The target was a DUF6292 domain-containing protein from Rhodococcus: MERPSGDEVMVRGFTRYIEQVAQELGIPEGKWAARDDGAWEAYVGIPELELYPGREVALVWTPDEGWALAVETGSGEDMILAGYLGSTRVPPPSAVRAFMDRLRHDGGALRTTPARGTREDALRAVADYGGVAGGVAAVE

The starting design was a 67-residue minibinder: MSSDYFKNKRLYPISLEDGILRLYDSDGNLVYEKPVDEKDYKEYYTIGIDILDDYIDKERKKRRKKR

The two are predicted to dock like this:
């Protein structure tokens, strides 16, 4: 496989990025999802935070806004977008874990504005998670 | 955030600009606002979630009653 299409590169990179973030946070399969049909949006379910007791919490990612913290309403029927994690749209997975650790310990500092940058640069950055080797897989 | 992942849930954004906490409904209309000191924004995001949750719950109950 010498030249995957642009869509194939995006799907592989996006899925790997979200999967790596979920793995870094210890989130099992079934608790995260990555939409790969051109919307490039993702959801990572987060164990309950002391900051929002009794509420389901998730990290959500879009190329336009980066990572955001979403908190379920008491009924579970809707989400309130509580704030944004940082100034970059595609932080390394370890940076996402570091932010979640801070949020758990002292409430963290959620930003009131989305991450800076462009949608195009964000999509390019997640595509890089698909790797360069392309043709030879060491692992299935 | 109109992805398939969220198509069964409405997203209610919050903004905090110029010392004013705002909630928008899922159509982008302003439905709640309150002046706050920016030094207290963490506390208002927490307490504000409970206030906004109550507002959203009342709106859902109104929609169900109109059937």
């Amino acid at each position: 496989m010498e030249r995957p299409s642009g869509d194939e590169v995006m799907v592989r990179g996006f899925t790997r990025y979200i999967e790596q973030v979920a793995q870094e946070l210890g989130i099992p399969e079934g608790k995260w999802a990555a939409r790969d049909d051109g919307a490039w949006e993702a959801y990572v379910g987060i164990p309950e935070l002391e900051l929002y007791p009794g509420r389901e919490v998730a990290l959500v990612w879009t190329p336009d806004e980066g990572w955001a913290l979403a908190v379920e309403t008491g009924s579970g029927e809707d989400m309130i977008l509580a704030g944004y994690l940082g100034s970059t749209r595609v932080p390394p997975p370890s940076a996402v874990r570091a932010f979640m650790d801070r949020l758990r310990h002292d409430g963290g500092a959620l930003r009131t504005t989305p991450a800076r940058g462009t949608r195009e640069d964000a999509l390019r950055a997640v595509a890089d998670y698909g790797g360069v080797a392309g043709g030879v897989a060491a692992v299935e | 955030m109109s992805s398939d992942y969220f198509k069964n849930k409405r997203l209610y954004p919050i903004s905090l600009e110029d010392g004013i906490l705002r909630l928008y409904d899922s159509d982008g209309n302003l439905v709640y606002e309150k002046p706050v000191d920016e030094k207290d924004y963490k506390e208002y995001y927490t307490i504000g979630i409970d206030i906004l949750d109550d507002y959203i719950d009342k709106e859902r109950k109104k929609r169900r009653k109109k059937r």

The site centered on the target's Met79 to Leu81 strand and the acidic loop just before it. The binder's Arg10 and Tyr12 paired with that strand through backbone hydrogen bonds. To one side, the binder's N-terminal loop lay against target Tyr43 and Val60; to the other, its helix covered target Tyr52, Arg55 and Ile80. All structures and binding outcomes here were predicted by computation, and none came from an assay.

Each candidate was made from the best design so far, called the baseline. The first changed Asp4 to Arg in the N-terminal loop and was a better predicted binder. The aspartate had only grazed target Arg35, whereas the arginine formed a salt bridge with target Glu65. Binder Phe6 also gained packing against target Glu41 and Ala42, so the benefit may have come from the new charge pair, a better seated loop, or both. Arg4 was carried forward.

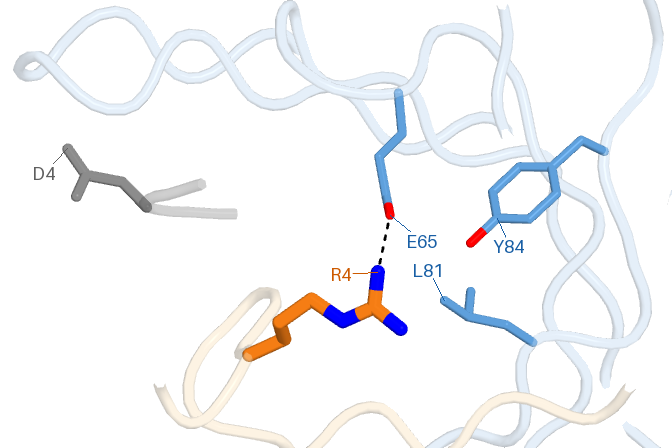
Asp4 to Arg, with the old binder laid onto the new pose, the old side chain gray, the new one orange, and target Glu65, Leu81 and Tyr84 blue. Each close-up shows one of several predicted models, with close polar atoms joined by dashes; only those that persist from model to model count as bonds in the text.

Asp50 to Phe, in the helix, was disfavored by the calculation. Asp50 had formed a salt bridge with target Arg55, which an uncharged ring cannot do. Losing that pair was a plausible cause, but the candidate could not be placed reliably enough to say what the phenylalanine did.

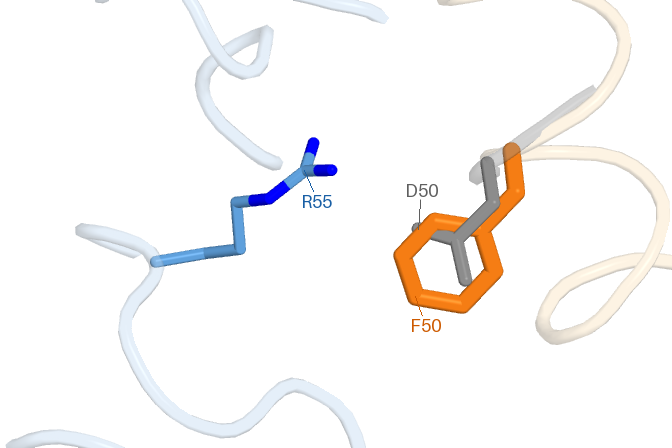
Asp50 to Phe, shown with target Arg55.

With Ile49 to Trp, one position earlier in the helix, predicted affinity was lower. Both side chains rested against target Tyr52, Arg55, Val71, Ile80 and Ala82, so the contacts did not explain the difference. The bulky indole found no new partners and may have fitted this largely hydrophobic patch less comfortably.

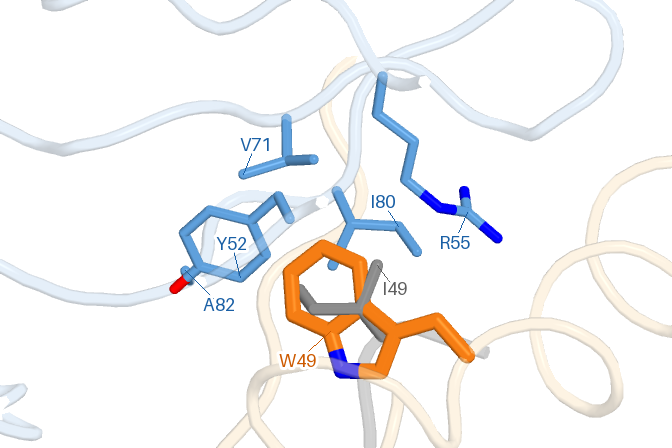
Ile49 to Trp among target Tyr52, Arg55, Val71, Ile80 and Ala82.

Arg10 to Gln, just before the binder's first strand, was predicted to weaken binding. Either residue used its backbone to hydrogen-bond with target Asp78 and Met79. The only contact lost was between binder Phe6 and target Ala42. Removing a positive charge near the target's acidic loop may also have mattered, although Arg10 had made no salt bridge there.

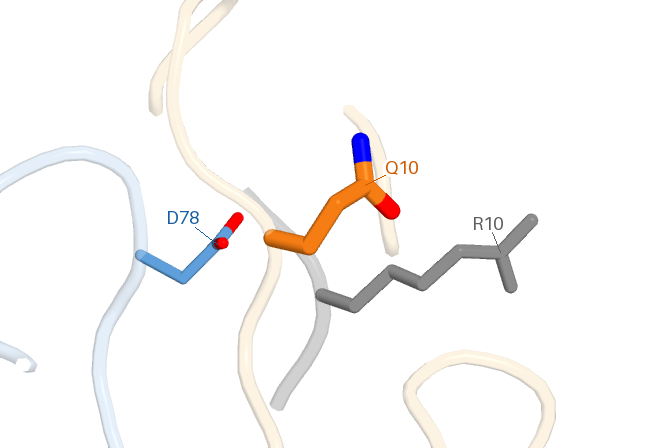
Arg10 to Gln beside target Asp78.

The next candidate combined Tyr45 to Arg in the helix with Arg67 to Gln at the C-terminus. It was strongly favored by the calculation and became the baseline. The contacts offered little explanation: Tyr45 had brushed target Ala82 and Leu110 to Thr112, and Arg45 made similarly faint contact with target Tyr52, Gly107, Gly108 and Leu110. Binder position 67 had no lasting partner in either form. Neither edit was tried alone, so the gain belonged to the pair.

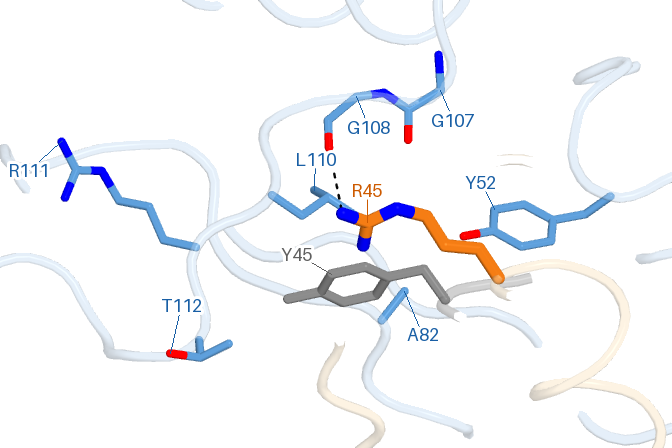
Tyr45 to Arg, with target Tyr52, Ala82, Gly107, Gly108 and Leu110 to Thr112.

Changing Phe6 to Ile in the N-terminal loop gave a poorer predicted binder. The ring had spread across target Glu41, Ala42, Tyr43, Val60 and Thr62, while isoleucine missed Ala42 and Thr62. Elsewhere, binder Leu11 picked up target Leu81, and binder Asp53 lost its packing against target Arg55. A broad, flat ring seemed to suit this surface better than a smaller branched side chain.

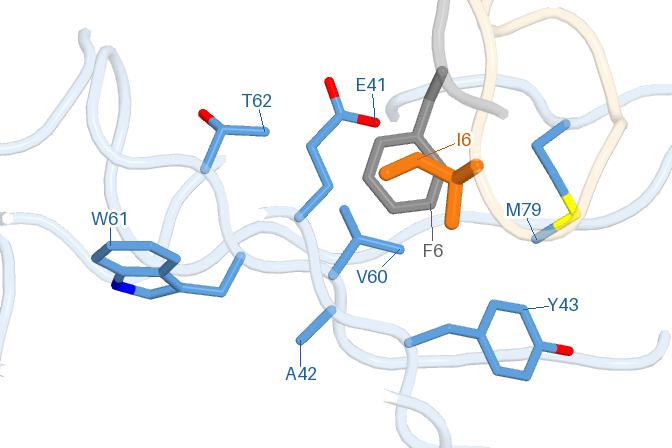
Phe6 to Ile, with target residues including Glu41, Ala42, Tyr43, Val60 and Thr62.

Predicted affinity was much lower after Arg60 to Gln, toward the end of the helix. Arginine had lain against target Glu77 and formed salt bridges with both it and Asp78. Glutamine still hydrogen-bonded to those acids but offered no opposite charge, which probably cost this baseline. Binder Phe6 also lost touch with target Thr62.

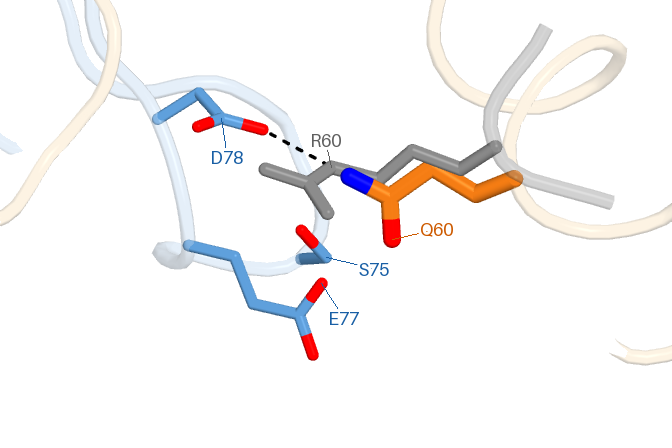
Arg60 to Gln near target Ser75, Glu77 and Asp78.

Leu11 to Val, in the first strand, was strongly disfavored by the calculation. Leucine had rested on target Met79, and the shorter valine met target Leu81 instead. Packing was also lost between binder Phe6 and target Thr62, and between binder Asp53 and target Arg55. Valine generally suits strands, but reaching the methionine appeared to matter more here.

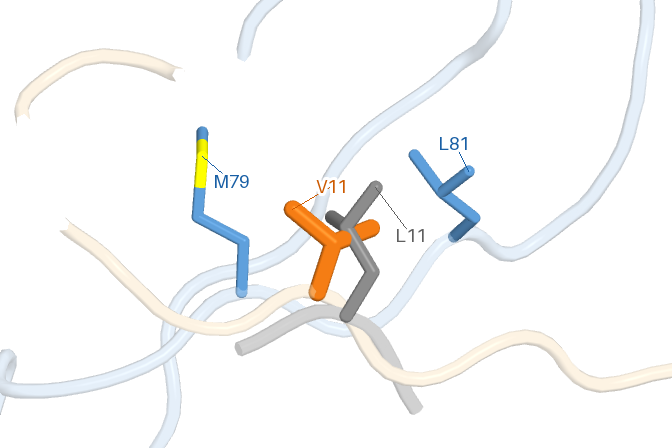
Leu11 to Val, with target Met79 and Leu81.

One candidate changed Lys9 to Asn, Arg10 to Ile and Tyr12 to Met, and it was a far poorer predicted binder. Lys9 had formed a salt bridge with target Glu72, hydrogen-bonded to the backbone of target Gly76 and lain along target Glu77 to Met79. Arg10 and Tyr12 had supplied the strand pairing. The binder shifted, the replacements only skimmed target Met79 or Leu81, and binder Leu11 came away from target Met79. The whole segment seemed to have lost its hold, though no single edit could be blamed.

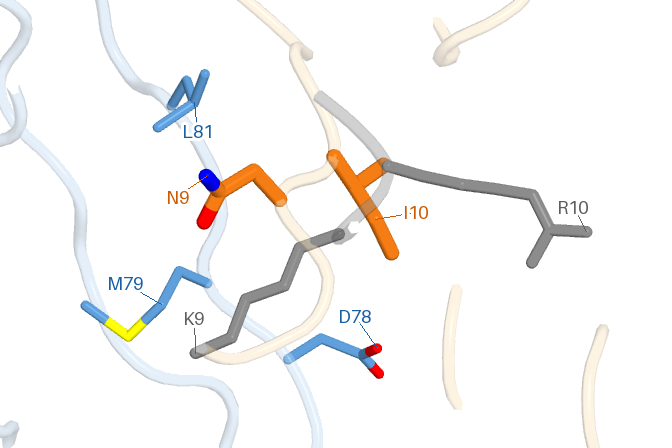
Lys9 to Asn and Arg10 to Ile near target Asp78, Met79 and Leu81, with the old binder laid onto the new pose.

Tyr12 to His, on its own, was predicted to weaken binding greatly. Histidine kept the strand pairing and the packing against target Asp78, and even added a hydrogen bond to that acid. However, the binder moved: its Arg45 gained hydrogen bonds to target Tyr52 and Leu110, while its Phe6 left target Val60 and Thr62 and its Lys7 left target Tyr43. The extra polar contacts apparently did not repay the lost loop packing.

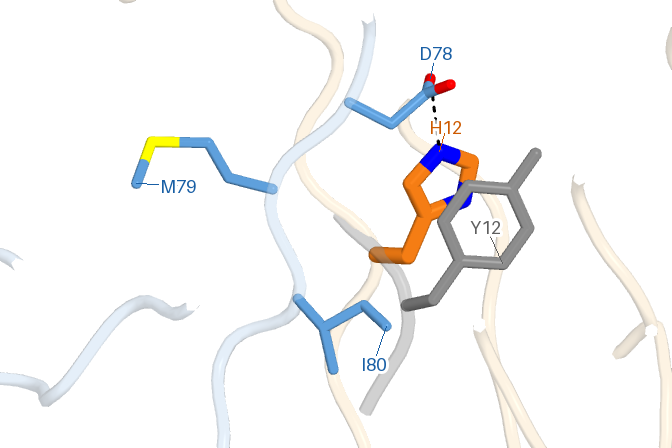
Tyr12 to His alongside target Asp78, Met79 and Ile80.

The helix edits Lys42 to Pro, Thr46 to Ala and Arg60 to Gln came together, and predicted affinity was higher, so all three entered the baseline. Binder position 42 traded contact with target Leu51 for Gly107. Position 46 gave up a hydrogen bond to the backbone of target Leu51 and sat against target Tyr52. Binder Tyr12 also reached target Ile80, and binder Arg45 hydrogen-bonded to the backbone of target Ala82. Gln60 again replaced salt bridges with hydrogen bonds. Since that edit alone had been strongly disfavored, its companions probably offset or removed the cost, perhaps because their compact side chains let the helix settle differently.

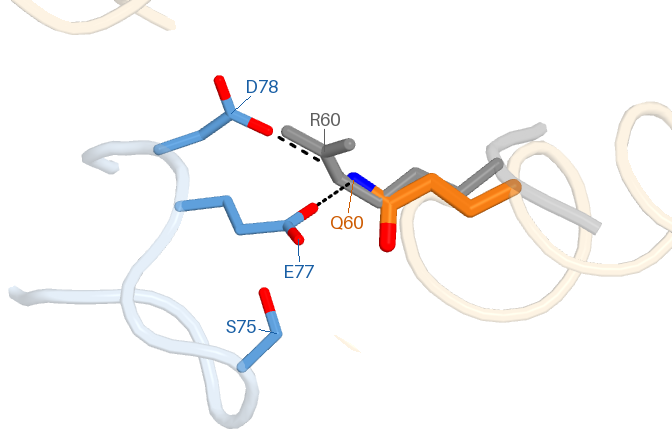
Arg60 to Gln, shown with target Ser75, Glu77 and Asp78.

Pairing Phe6 to Ile with Arg10 to Pro produced a much poorer predicted binder. Of the ring's target partners, now Glu41, Ala42 and Tyr43, isoleucine kept only Tyr43. Proline preserved the backbone hydrogen bond to target Met79 and leaned on target Asp78, but it removed a charge and restricted the backbone. Either edit could have contributed.

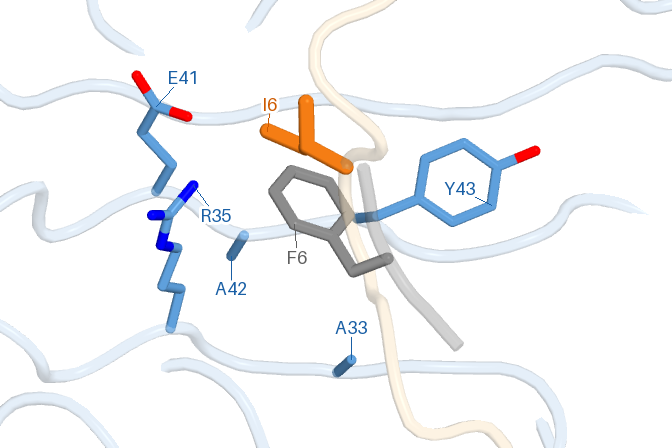
Phe6 to Ile, with target Ala33, Arg35, Glu41, Ala42 and Tyr43.

Phe6 to Ile was then tried alone on this baseline, and the calculation disfavored it. Isoleucine held on to target Glu41 and Tyr43 and exchanged Ala42 for Val60. The preference for phenylalanine had now appeared in two backgrounds, and the milder loss suggested that Pro10 had added to the previous candidate's penalty.

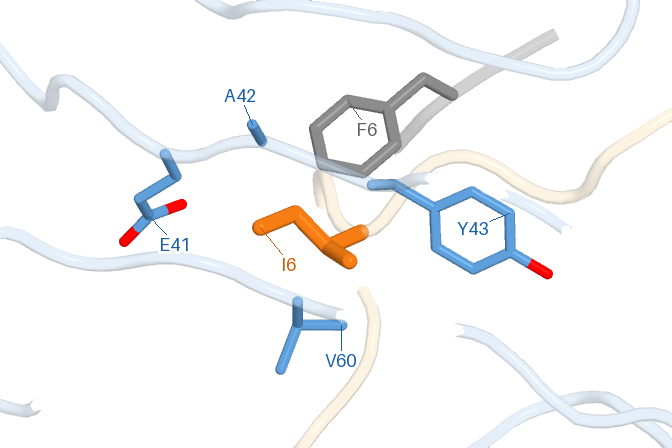
Phe6 to Ile near target Glu41, Ala42, Tyr43 and Val60, with the old binder laid onto the new pose.

Together, Arg10 to Pro, Leu11 to Val and Asp53 to Glu lowered predicted affinity. In the helix, glutamate reproduced the aspartate's contacts with the target: a salt bridge to Arg55, packing against Arg55 and Thr73, and a hydrogen bond to the Gly74 backbone. Pro10 kept its strand pairing, while Val11 again swapped target Met79 for Leu81. Binder Ile14 gained target Ala82, and binder Phe6 lost target Glu41. Earlier results cast suspicion on the valine and proline, but this candidate did not separate the edits.

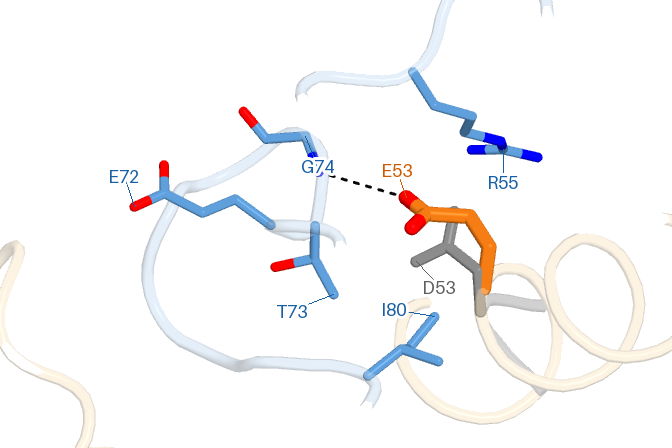
Asp53 to Glu among target Arg55, Glu72, Thr73, Gly74 and Ile80.

The single edit Lys9 to Leu was predicted to weaken binding. Leucine touched only target Met79, having no way to replace the salt bridge to target Glu72 or the hydrogen bond to target Gly76. The binder shifted, bringing its Asn8 to target Arg35 and its Arg10 to target Glu77, while its Pro42 and Asp53 lost packing. This polar niche seemed to need a charged tip as well as a hydrocarbon stem.

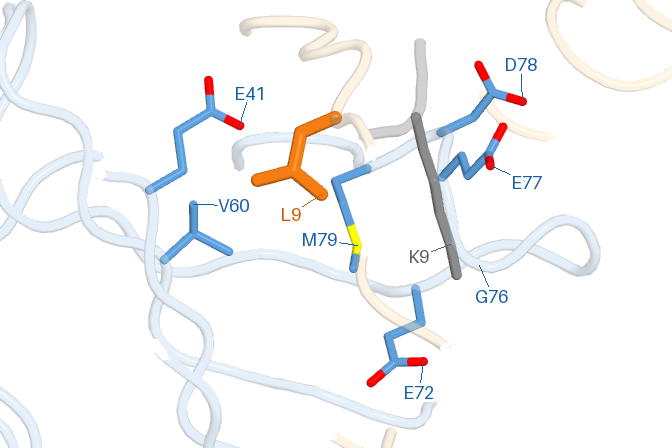
Lys9 to Leu, with target residues including Glu72 and Gly76 to Met79.

A candidate carrying Lys9 to Arg, Asp27 to Tyr and Asp53 to Glu left predicted affinity essentially unchanged, and the baseline stayed. Arg9 retained the bonds to target Glu72 and Gly76, Glu53 behaved like Asp53, and loop position 27 had no persistent target contact either way. Binder Arg10 gained bonds to target Glu77, while binder Gln60 lost its bond to that residue and binder Glu17 lost one to target Thr112. The charge-preserving edits looked tolerable, although opposing effects could have canceled.

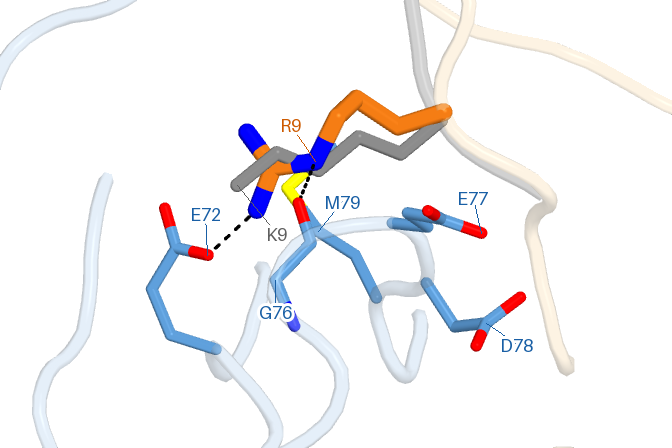
Lys9 to Arg beside target Glu72 and Gly76 to Met79.

When Lys9 to Arg was combined with Arg10 to Pro, predicted affinity was far lower. The contacts did not account for this, since Arg9 kept every partner of the lysine and Pro10 still hydrogen-bonded to the backbone of target Met79. Every candidate lacking Arg10 had been disfavored, which hinted that its charge was useful near the acidic loop.

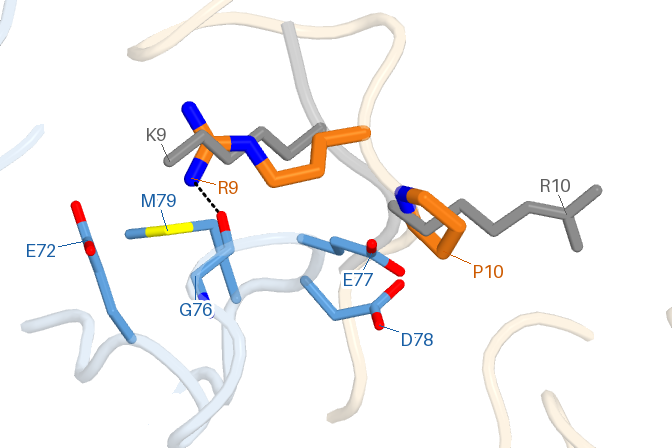
Lys9 to Arg and Arg10 to Pro, with target Glu72 and Gly76 to Met79.

The combination of Asn8 to Gly, Lys9 to Arg and Leu11 to Val was disfavored by the calculation. Loop position 8 had no regular target partner before or after. Arg9 kept the salt bridge to target Glu72 but lacked the hydrogen bond to target Gly76. Val11 once more sat on target Leu81 rather than Met79, which binder Phe6 now touched. That fitted a preference for leucine at position 11, although the lost bond or a more flexible loop could also have contributed.

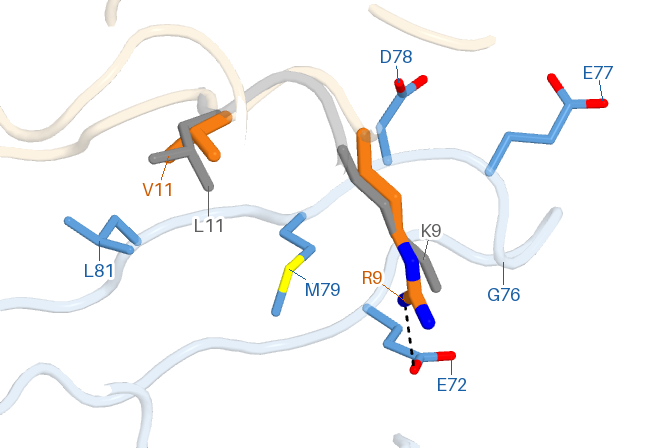
Lys9 to Arg and Leu11 to Val, with target Glu72, Gly76 to Met79 and Leu81.

The best design overall carried Asp4 to Arg, Lys42 to Pro, Tyr45 to Arg, Thr46 to Ala, Arg60 to Gln and Arg67 to Gln. It was a far better predicted binder than the starting design, and its interface was modelled with confidence.

Its sequence was: MSSRYFKNKRLYPISLEDGILRLYDSDGNLVYEKPVDEKDYPEYRAIGIDILDDYIDKEQKKRRKKQ

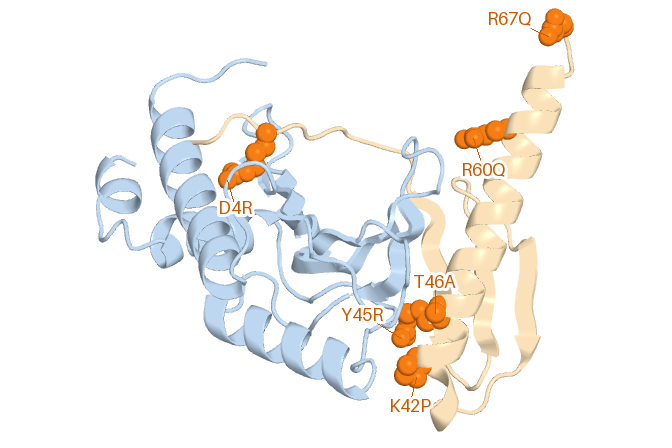
The whole final complex, with the target pale blue, the binder pale orange and the side chains that differ from the start as orange spheres.

Against this target, the predictions favored a binder that paired its backbone with the target's Met79 to Leu81 strand and supported that pairing with well-matched side chains. On the binder, that meant an aromatic ring at position 6, a positive charge at 9 facing target Glu72, arginine at 10, leucine at 11 to reach target Met79, and tyrosine at 12. Binder Ile14, Ile49, Leu52 and Ile56 gave target Ile80 a hydrophobic cover, and acids at binder positions 50 and 53 met target Arg55.

The predicted gains came from edits around that core. Arg4 was favored alone, although its salt bridge was absent from the final interface. Arg45, Pro42 and Ala46 were favored only within combinations, and Gln60 was accepted only alongside the latter two. The calculations argued against proline at 10, valine at 11, isoleucine at 6, histidine at 12, large aromatics at 49 or 50, and removing the charge at 9.